# Design review: a nanobody against a Sigma-70-like protein

The starting design was a nanobody (VHH) modelled against a largely helical face of a Sigma-70-like protein from Roseateles toxinivorans, possibly a single domain of it. All structures and binding changes here were computed, and none was measured.

Target sequence: MRDAGVFDDIASHQAIGADLHQRDLDLLTMEWQGLSTKEISQRTGMTAASVDSRFQRINSRLKCQIRKASAKRAAAQGLLKPG

Starting nanobody: QVQLVESGGGSVQAGGSLRLSCAASGVTFPFDEMGWFRQAPGKQREFVAAIASTGLTTYYADSVKGRFTITRDNAKNTMYLQMDSLKPEDTAVYYCNAIYYISPSDDTEYWGQGTQVTVSS

Numbering runs sequentially along each chain, and residues are the binder's unless marked as the target's.

The site was rich in arginine. Glu33 in CDR1 formed salt bridges with target Arg57 and Arg61, and Asp107 in CDR3 with target Arg23 and Arg54. Tyr59 in CDR2 reached target Asp19, while framework residues Phe37, Phe47 and Trp111 lay along the target helix from Ser53 to Ser60. Each trial modified the best design so far, called the reference, and was compared with it.

## Trial 1: N97L, I99Y, S105R

In CDR3, Asn97 hydrogen-bonded to target Arg57, Ile99 lay against target Arg54, and Ser105 grazed target Arg23 and Asp26. Predicted binding was reduced, and the mutations were dropped. The variant could not be placed reliably, so a lost hydrogen bond, crowding and charge repulsion were only possible explanations.

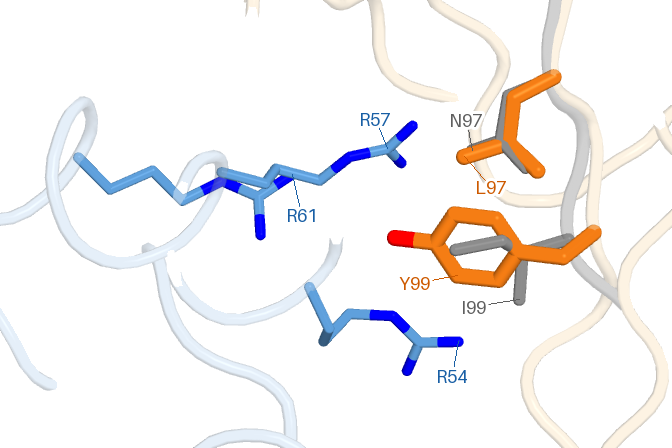
I99Y and N97L are overlaid on the reference pose near target Arg54, Arg57 and Arg61, with old side chains gray, new ones orange and target residues blue. Dashes in these pictures mark polar contacts in a single prediction; the discussion ignores those that don't recur across predictions.

## Trial 2: A50V, D106I, D107G

Ala50 and Asp106 lightly touched target Arg57 and Arg23, respectively, while Asp107 bridged target Arg23 and Arg54. The result was a predicted loss, and the reference stood. No dependable pose emerged, but removing acidic side chains beside arginines plausibly cost electrostatic attraction.

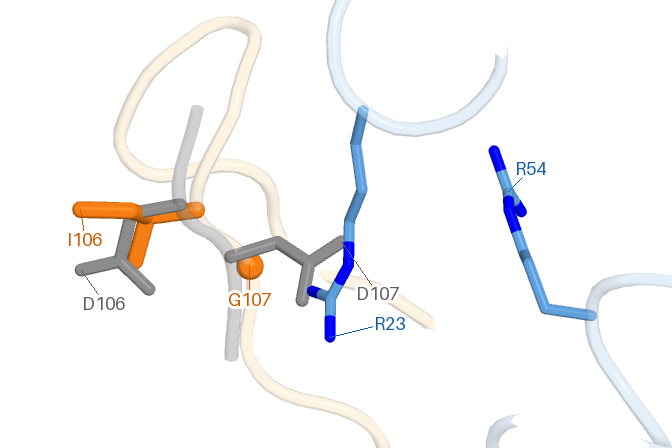
D107G and D106I are shown with target Arg23 and Arg54.

## Trial 3: Y59E, N97W, P104Q

Tyr59 contacted target Asp19 and Arg61, and Asn97 bonded to target Arg57. Pro104 rested on target Gln22, its backbone bonded to target Arg23. By the model, this variant was less likely to bind, and it was set aside. Its placement was uncertain. As in trial 1, a hydrophobic residue at 97 may have been a poor substitute for asparagine.

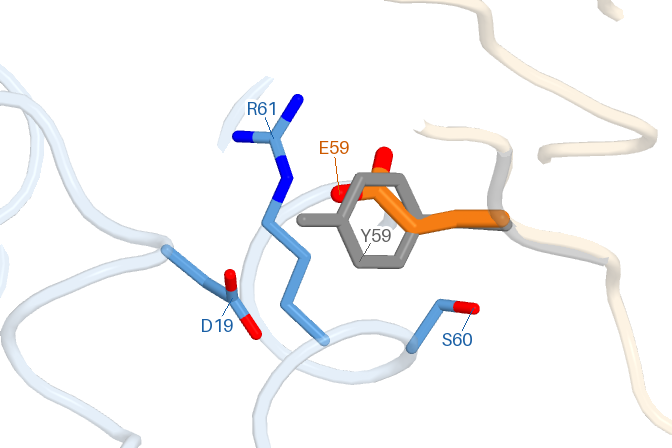
Y59E is overlaid on the reference pose beside target Asp19, Ser60 and Arg61.

## Trial 4: A52Y, Y59D, D107E

Ala52 had no steady partner, Tyr59 touched target Asp19 and Arg61, and Asp107 paired with target Arg23 and Arg54. Predicted affinity was higher, and this became the reference.

Tyr52 hydrogen-bonded to target Arg57 and lay against both it and target Arg61. Asp59 formed a salt bridge with target Arg61, while Glu33 lost its own and sat near target Asp24. Glu107 kept the existing bridges. The CDR2 pair probably mattered most, since an aromatic ring and a carboxylate both complement arginine's flat, charged end, but neither was tested alone.

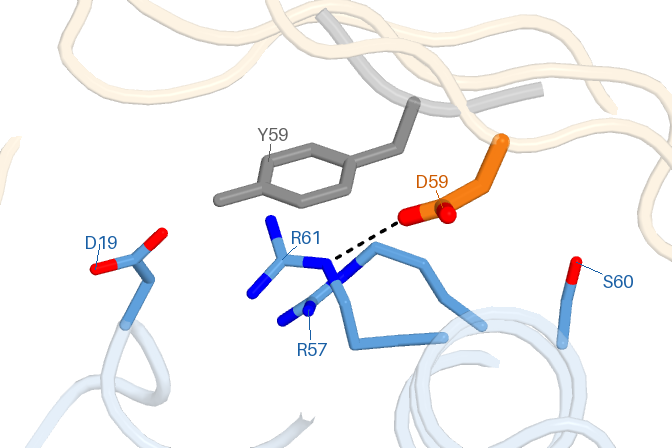
Y59D is shown with target Asp19, Arg57, Ser60 and Arg61.

## Trial 5: S53R, D59N, Y101N

The binder's Ser53 made no lasting contact, Asp59 paired with target Arg61, and Tyr101 leaned on target His21. A large predicted loss followed, leaving the reference in place. Without a trustworthy pose, the lost negative charge, the added positive one and the missing ring all remained suspects.

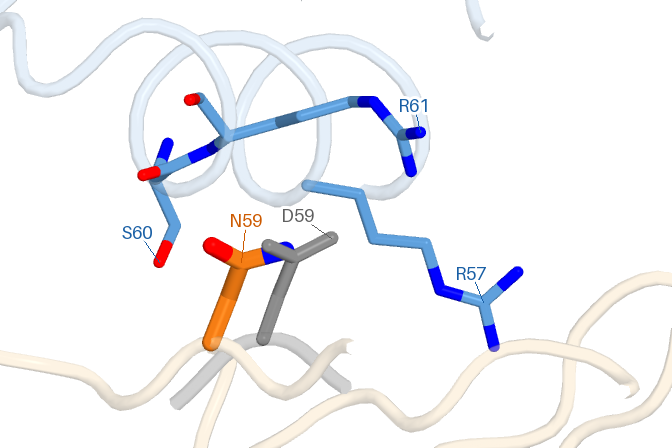
D59N appears beside target Arg57, Ser60 and Arg61.

## Trial 6: Y52V, S53K, S103D

Tyr52 engaged target Arg57 and Arg61, the binder's Ser53 had no regular partner, and Ser103 brushed target His21. Predicted affinity was lower, so the set was discarded.

Val52 touched only target Asp19, and Lys53 and Asp103 found no steady contact. Glu33 regained its bridge to target Arg61, but Glu107 lost its bridge to target Arg23, Glu109 its bond to target Ser50, and Trp111 its contact with target Ser53. Valine was probably too short to do the tyrosine's job.

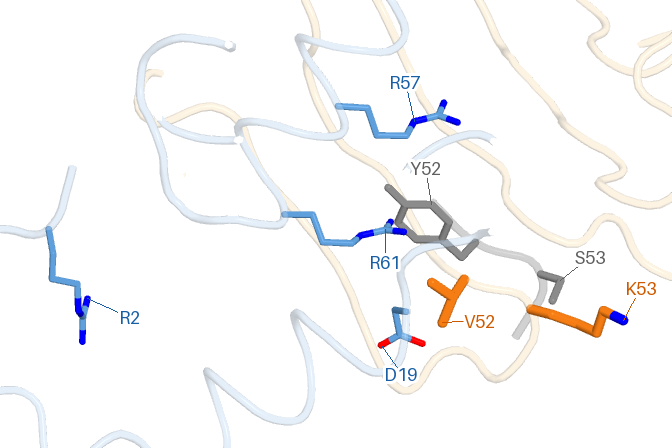
Y52V and S53K are shown with target Asp19, Arg57 and Arg61.

## Trial 7: E33Y, Y101S, D106G

Glu33 bridged to target Arg57 near target Asp24, Tyr101 met target His21, and Asp106 skimmed target Arg23. Predicted binding was sharply reduced, and nothing was kept. The model settled on no clear arrangement, though removal of the Tyr101 ring was a possible cause shared with trial 5.

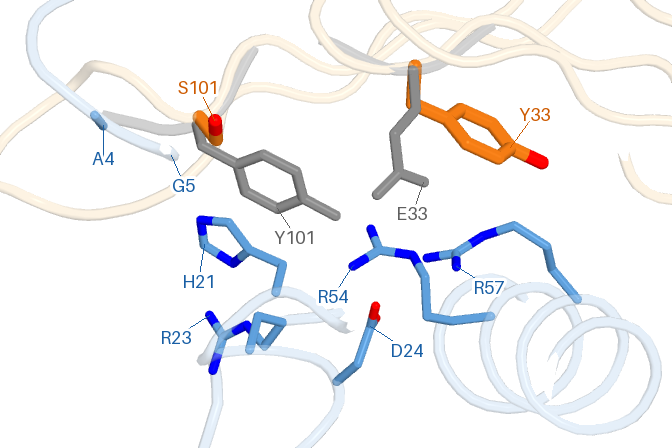
Y101S and E33Y are overlaid on the reference pose near target His21, Asp24 and Arg57.

## Trial 8: F29W, Y52F, D59V

Phe29 had no stable contact, Tyr52 hydrogen-bonded to target Arg57, and both Tyr52 and Asp59 met target Arg61. The model rated the variant far less likely to bind, and the reference held. Its contacts could not be assigned, but losing the hydroxyl and the carboxylate would remove polar partners for those arginines.

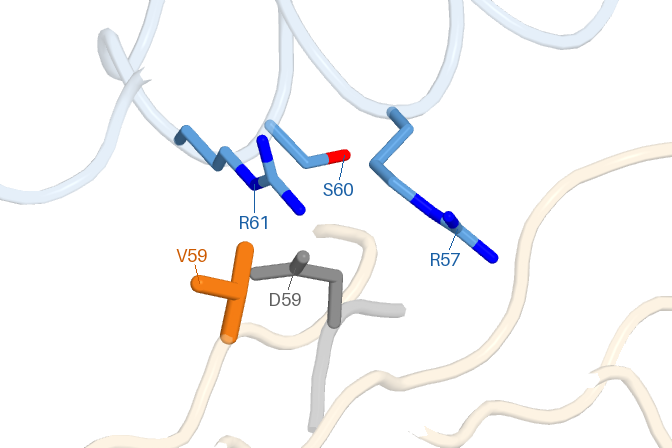
D59V is drawn with target Arg57, Ser60 and Arg61.

## Trial 9: Y52K, D59N, Y101D

Tyr52 and Asp59 together held target Arg57 and Arg61, while Tyr101 lay against target His21. Predicted affinity was much lower, and the variant was dropped. No reliable complex formed in the model. A more positive CDR2 probably suited the arginines poorly, and Asp101 may have been repelled by target Asp24.

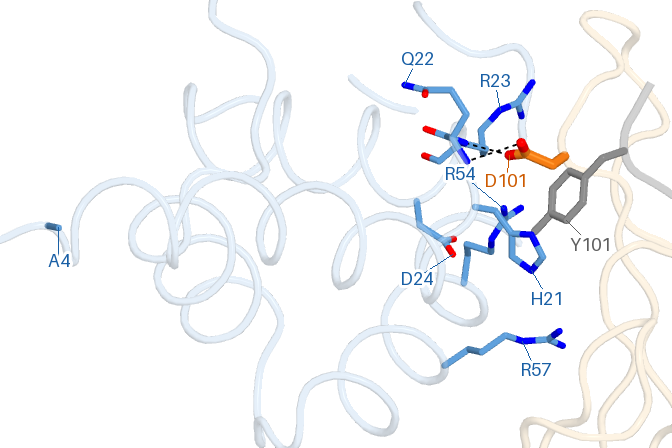
Y101D is shown among target His21, Arg23, Asp24, Arg54 and Arg57.

## Trial 10: E33V, S105T

Glu33 paired with target Arg57 but lay close to the like-charged target Asp24. The Ser105 backbone bonded to target Arg23. The mutations gave a predicted gain and were carried forward.

Val33 rested against target Arg57, and Thr105 only grazed target Arg23 and Asp26. Tyr52 and Thr57 gained contact with target Asp19, including a hydrogen bond from Thr57. Relief of charge repulsion may have outweighed the lost salt bridge, although S105T could also have contributed.

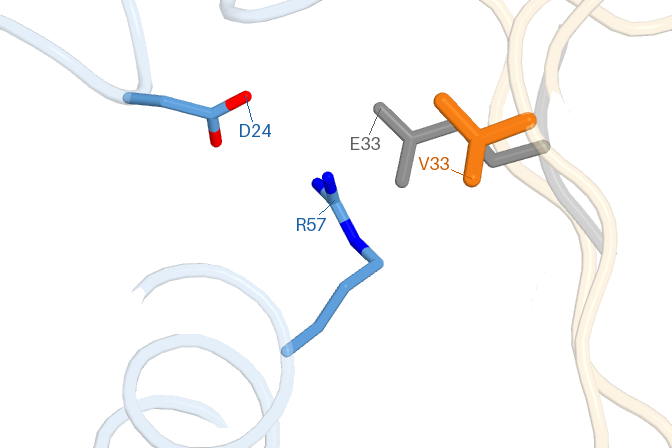
E33V appears with target Asp24 and Arg57.

## Trial 11: T54K, Y100H, P104T

Thr54 and Tyr100 lacked steady contacts, and Pro104 sat against target Gln22. Predicted binding was improved, making this the reference.

Thr104 kept that contact and formed a main-chain hydrogen bond with the backbone of target Arg23, while Glu109 regained a bond to target Ser50. Lys54 just reached target Asp19, and His100 had no steady partner. Replacing the rigid proline may have let CDR3 settle better, though its effect was not isolated.

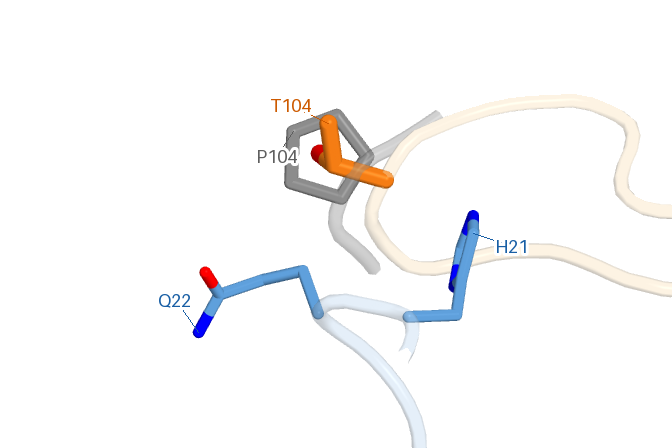
P104T is shown beside target His21 and Gln22.

## Trial 12: Y52E, T57D, Y101Q

Tyr52 engaged target Arg57 and Arg61, and Thr57 now bonded to target Arg61. Tyr101 touched target His21 and hydrogen-bonded to target Asp24 and Arg57. The predicted loss was large, and the reference stayed. The pose was unresolved. New acids apparently could not make up for the tyrosines, perhaps partly because target Asp19 lay nearby.

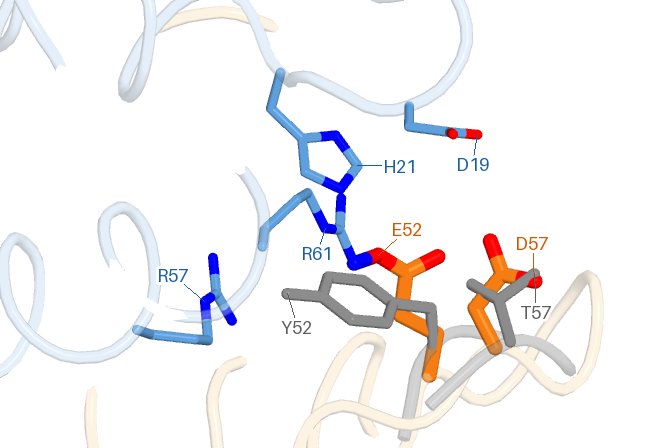
Y52E and T57D are drawn with target Asp19, His21, Arg57 and Arg61.

## Trial 13: S103I, T104I, E109I

Ser103 brushed target His21, Thr104 met target Gln22 and Arg23, and Glu109 bonded to target Ser50 and bridged to target Arg54. Predicted binding was greatly reduced, so these were dropped. There was no dependable structure to inspect, but isoleucine cannot supply glutamate's polar bonds and probably suited this polar surface poorly.

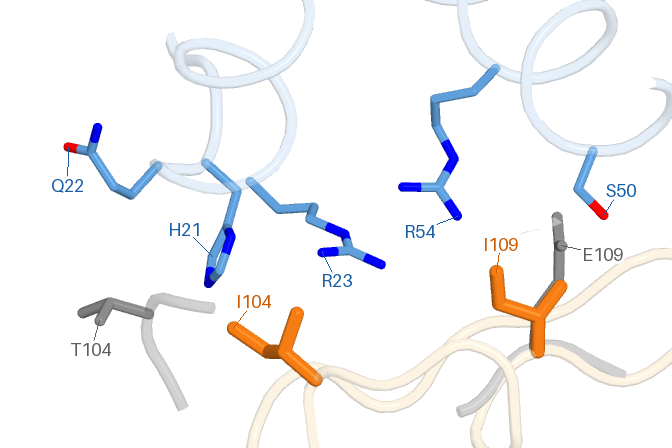
E109I and T104I are overlaid on the reference pose near target Gln22, Arg23, Ser50 and Arg54.

## Trial 14: V33I, I99V

Val33 lay against target Arg57, and Ile99 against target Arg54. Predicted affinity came out lower, and the reference was retained. Ile33 preserved its contact, whereas Val99 scarcely reached target Arg54. Shortening residue 99 was therefore the likelier cause.

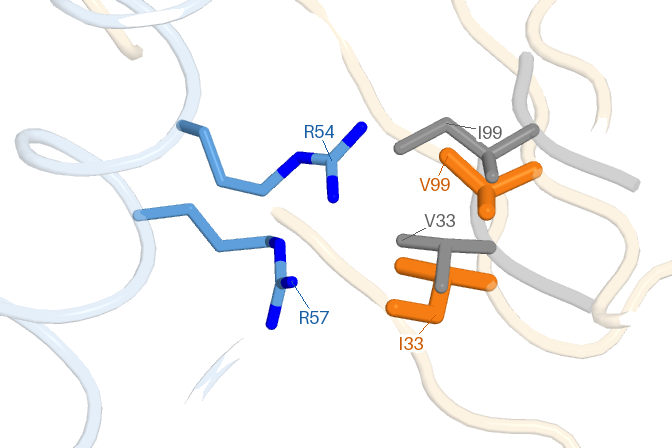
V33I and I99V are shown with target Arg54 and Arg57.

## Trial 15: T57A, Y101N

Thr57 bonded to target Arg61, and Tyr101 contacted target His21, Asp24 and Arg57. By the model, the variant was much less likely to bind, and it was not kept. It had no well-defined pose. Another large loss on replacing Tyr101 suggested that its ring and reach mattered, though Thr57's hydroxyl was also gone.

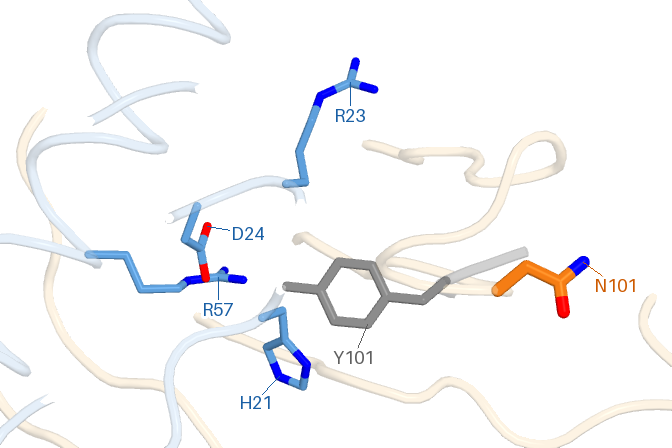
Y101N appears with target His21, Arg23, Asp24 and Arg57.

## Trial 16: F29Y, E107D, T108V

Phe29 and Thr108 had no steady partners, while Glu107 bridged target Arg23 and Arg54. A predicted gain made this variant the reference.

Asp107 kept the bridge to target Arg54, lay against target Arg23 and His21, and hydrogen-bonded to that histidine, as did the Thr104 backbone. Thr105 took over the contact with target Gln22, and Tyr29 and Val108 stayed unengaged. The shorter acid may have fitted CDR3 closer to the target loop, offsetting its proximity to target Asp24, the lost bridge to target Arg23 and lost bonds to target Ser50 and Ser60.

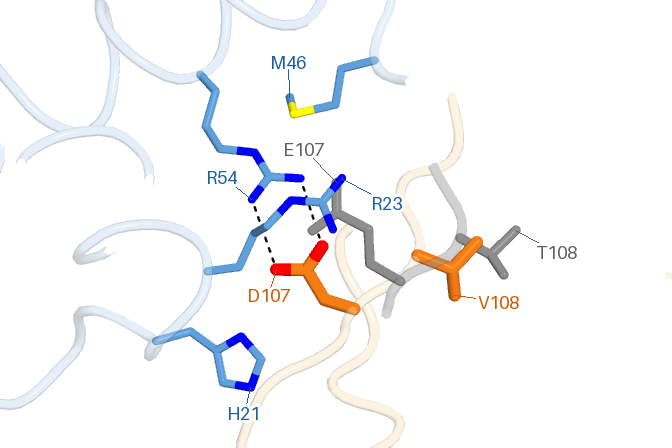
E107D and T108V are shown with target His21, Arg23, Met46 and Arg54.

## Trial 17: V33E, Y52K, D59Y

Val33 touched target Arg57, Tyr52 contacted target Asp19, Arg57 and Arg61, and Asp59 met target Ser60 and bridged to target Arg61. Predicted affinity was far lower, and the reference stood.

Glu33 bridged target Arg57 and Arg61 but again approached target Asp24. Lys52 bonded to the backbone of target Asp19 while sitting near the positive target Arg61, and Tyr59 resumed its original contacts. Like-charge pairings and the loss of Tyr52 and Asp59 probably outweighed the new bonds.

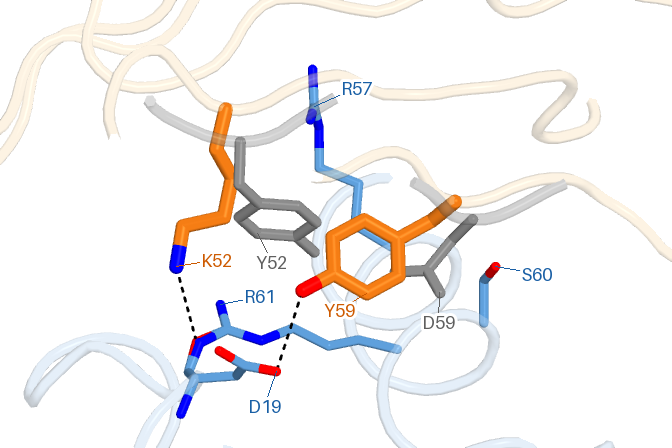
Y52K and D59Y are drawn with target Asp19, Arg57, Ser60 and Arg61.

## The final design

The best design came from trial 16, with predicted binding greatly improved over the start. It carried F29Y, E33V, A52Y, T54K, Y59D, Y100H, P104T, S105T and T108V, with position 107 back at aspartate. Its interface was modelled with confidence.

Final sequence: QVQLVESGGGSVQAGGSLRLSCAASGVTYPFDVMGWFRQAPGKQREFVAAIYSKGLTTDYADSVKGRFTITRDNAKNTMYLQMDSLKPEDTAVYYCNAIHYISTTDDVEYWGQGTQVTVSS

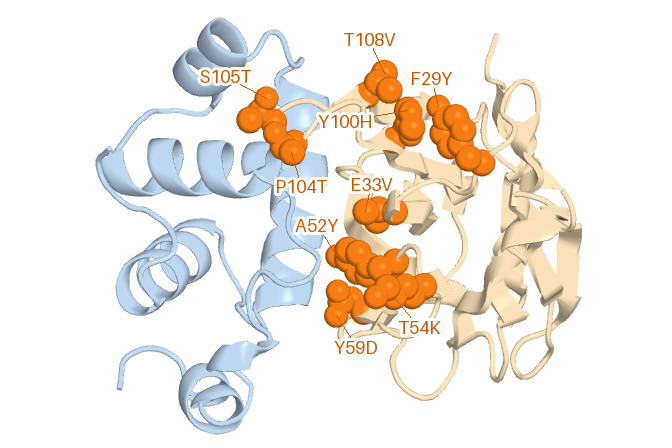
The final complex is shown with the target pale blue, the binder pale orange and side chains that differ from the start as orange spheres.

## What this target wants from a binder

The predictions favored meeting the target's arginines with both packing and well-placed acids. Asp59 paired with target Arg61, and Asp107 and Glu109 with target Arg54, against which Ile99 reached better than valine. Tyr52 supplied a ring and a hydrogen bond near target Arg57 and Arg61. At position 33, close to target Asp24, the favored designs had valine in place of glutamate.

Along the target loop, the predictions favored Tyr101 against target His21, small polar residues at 103 to 105, and Thr57 beside target Asp19. Phe37, Arg45, Phe47 and Trp111 held the target helix but were never varied.

Variants fared worse in the model when they replaced Tyr101, Tyr52 or Asp59, made Asn97 hydrophobic, stripped acids from CDR3, or put positive charge at binder positions 52 or 53. Because mutations always came in groups, these preferences remained inferences, best supported where a pattern recurred, as at 52, 59 and 101.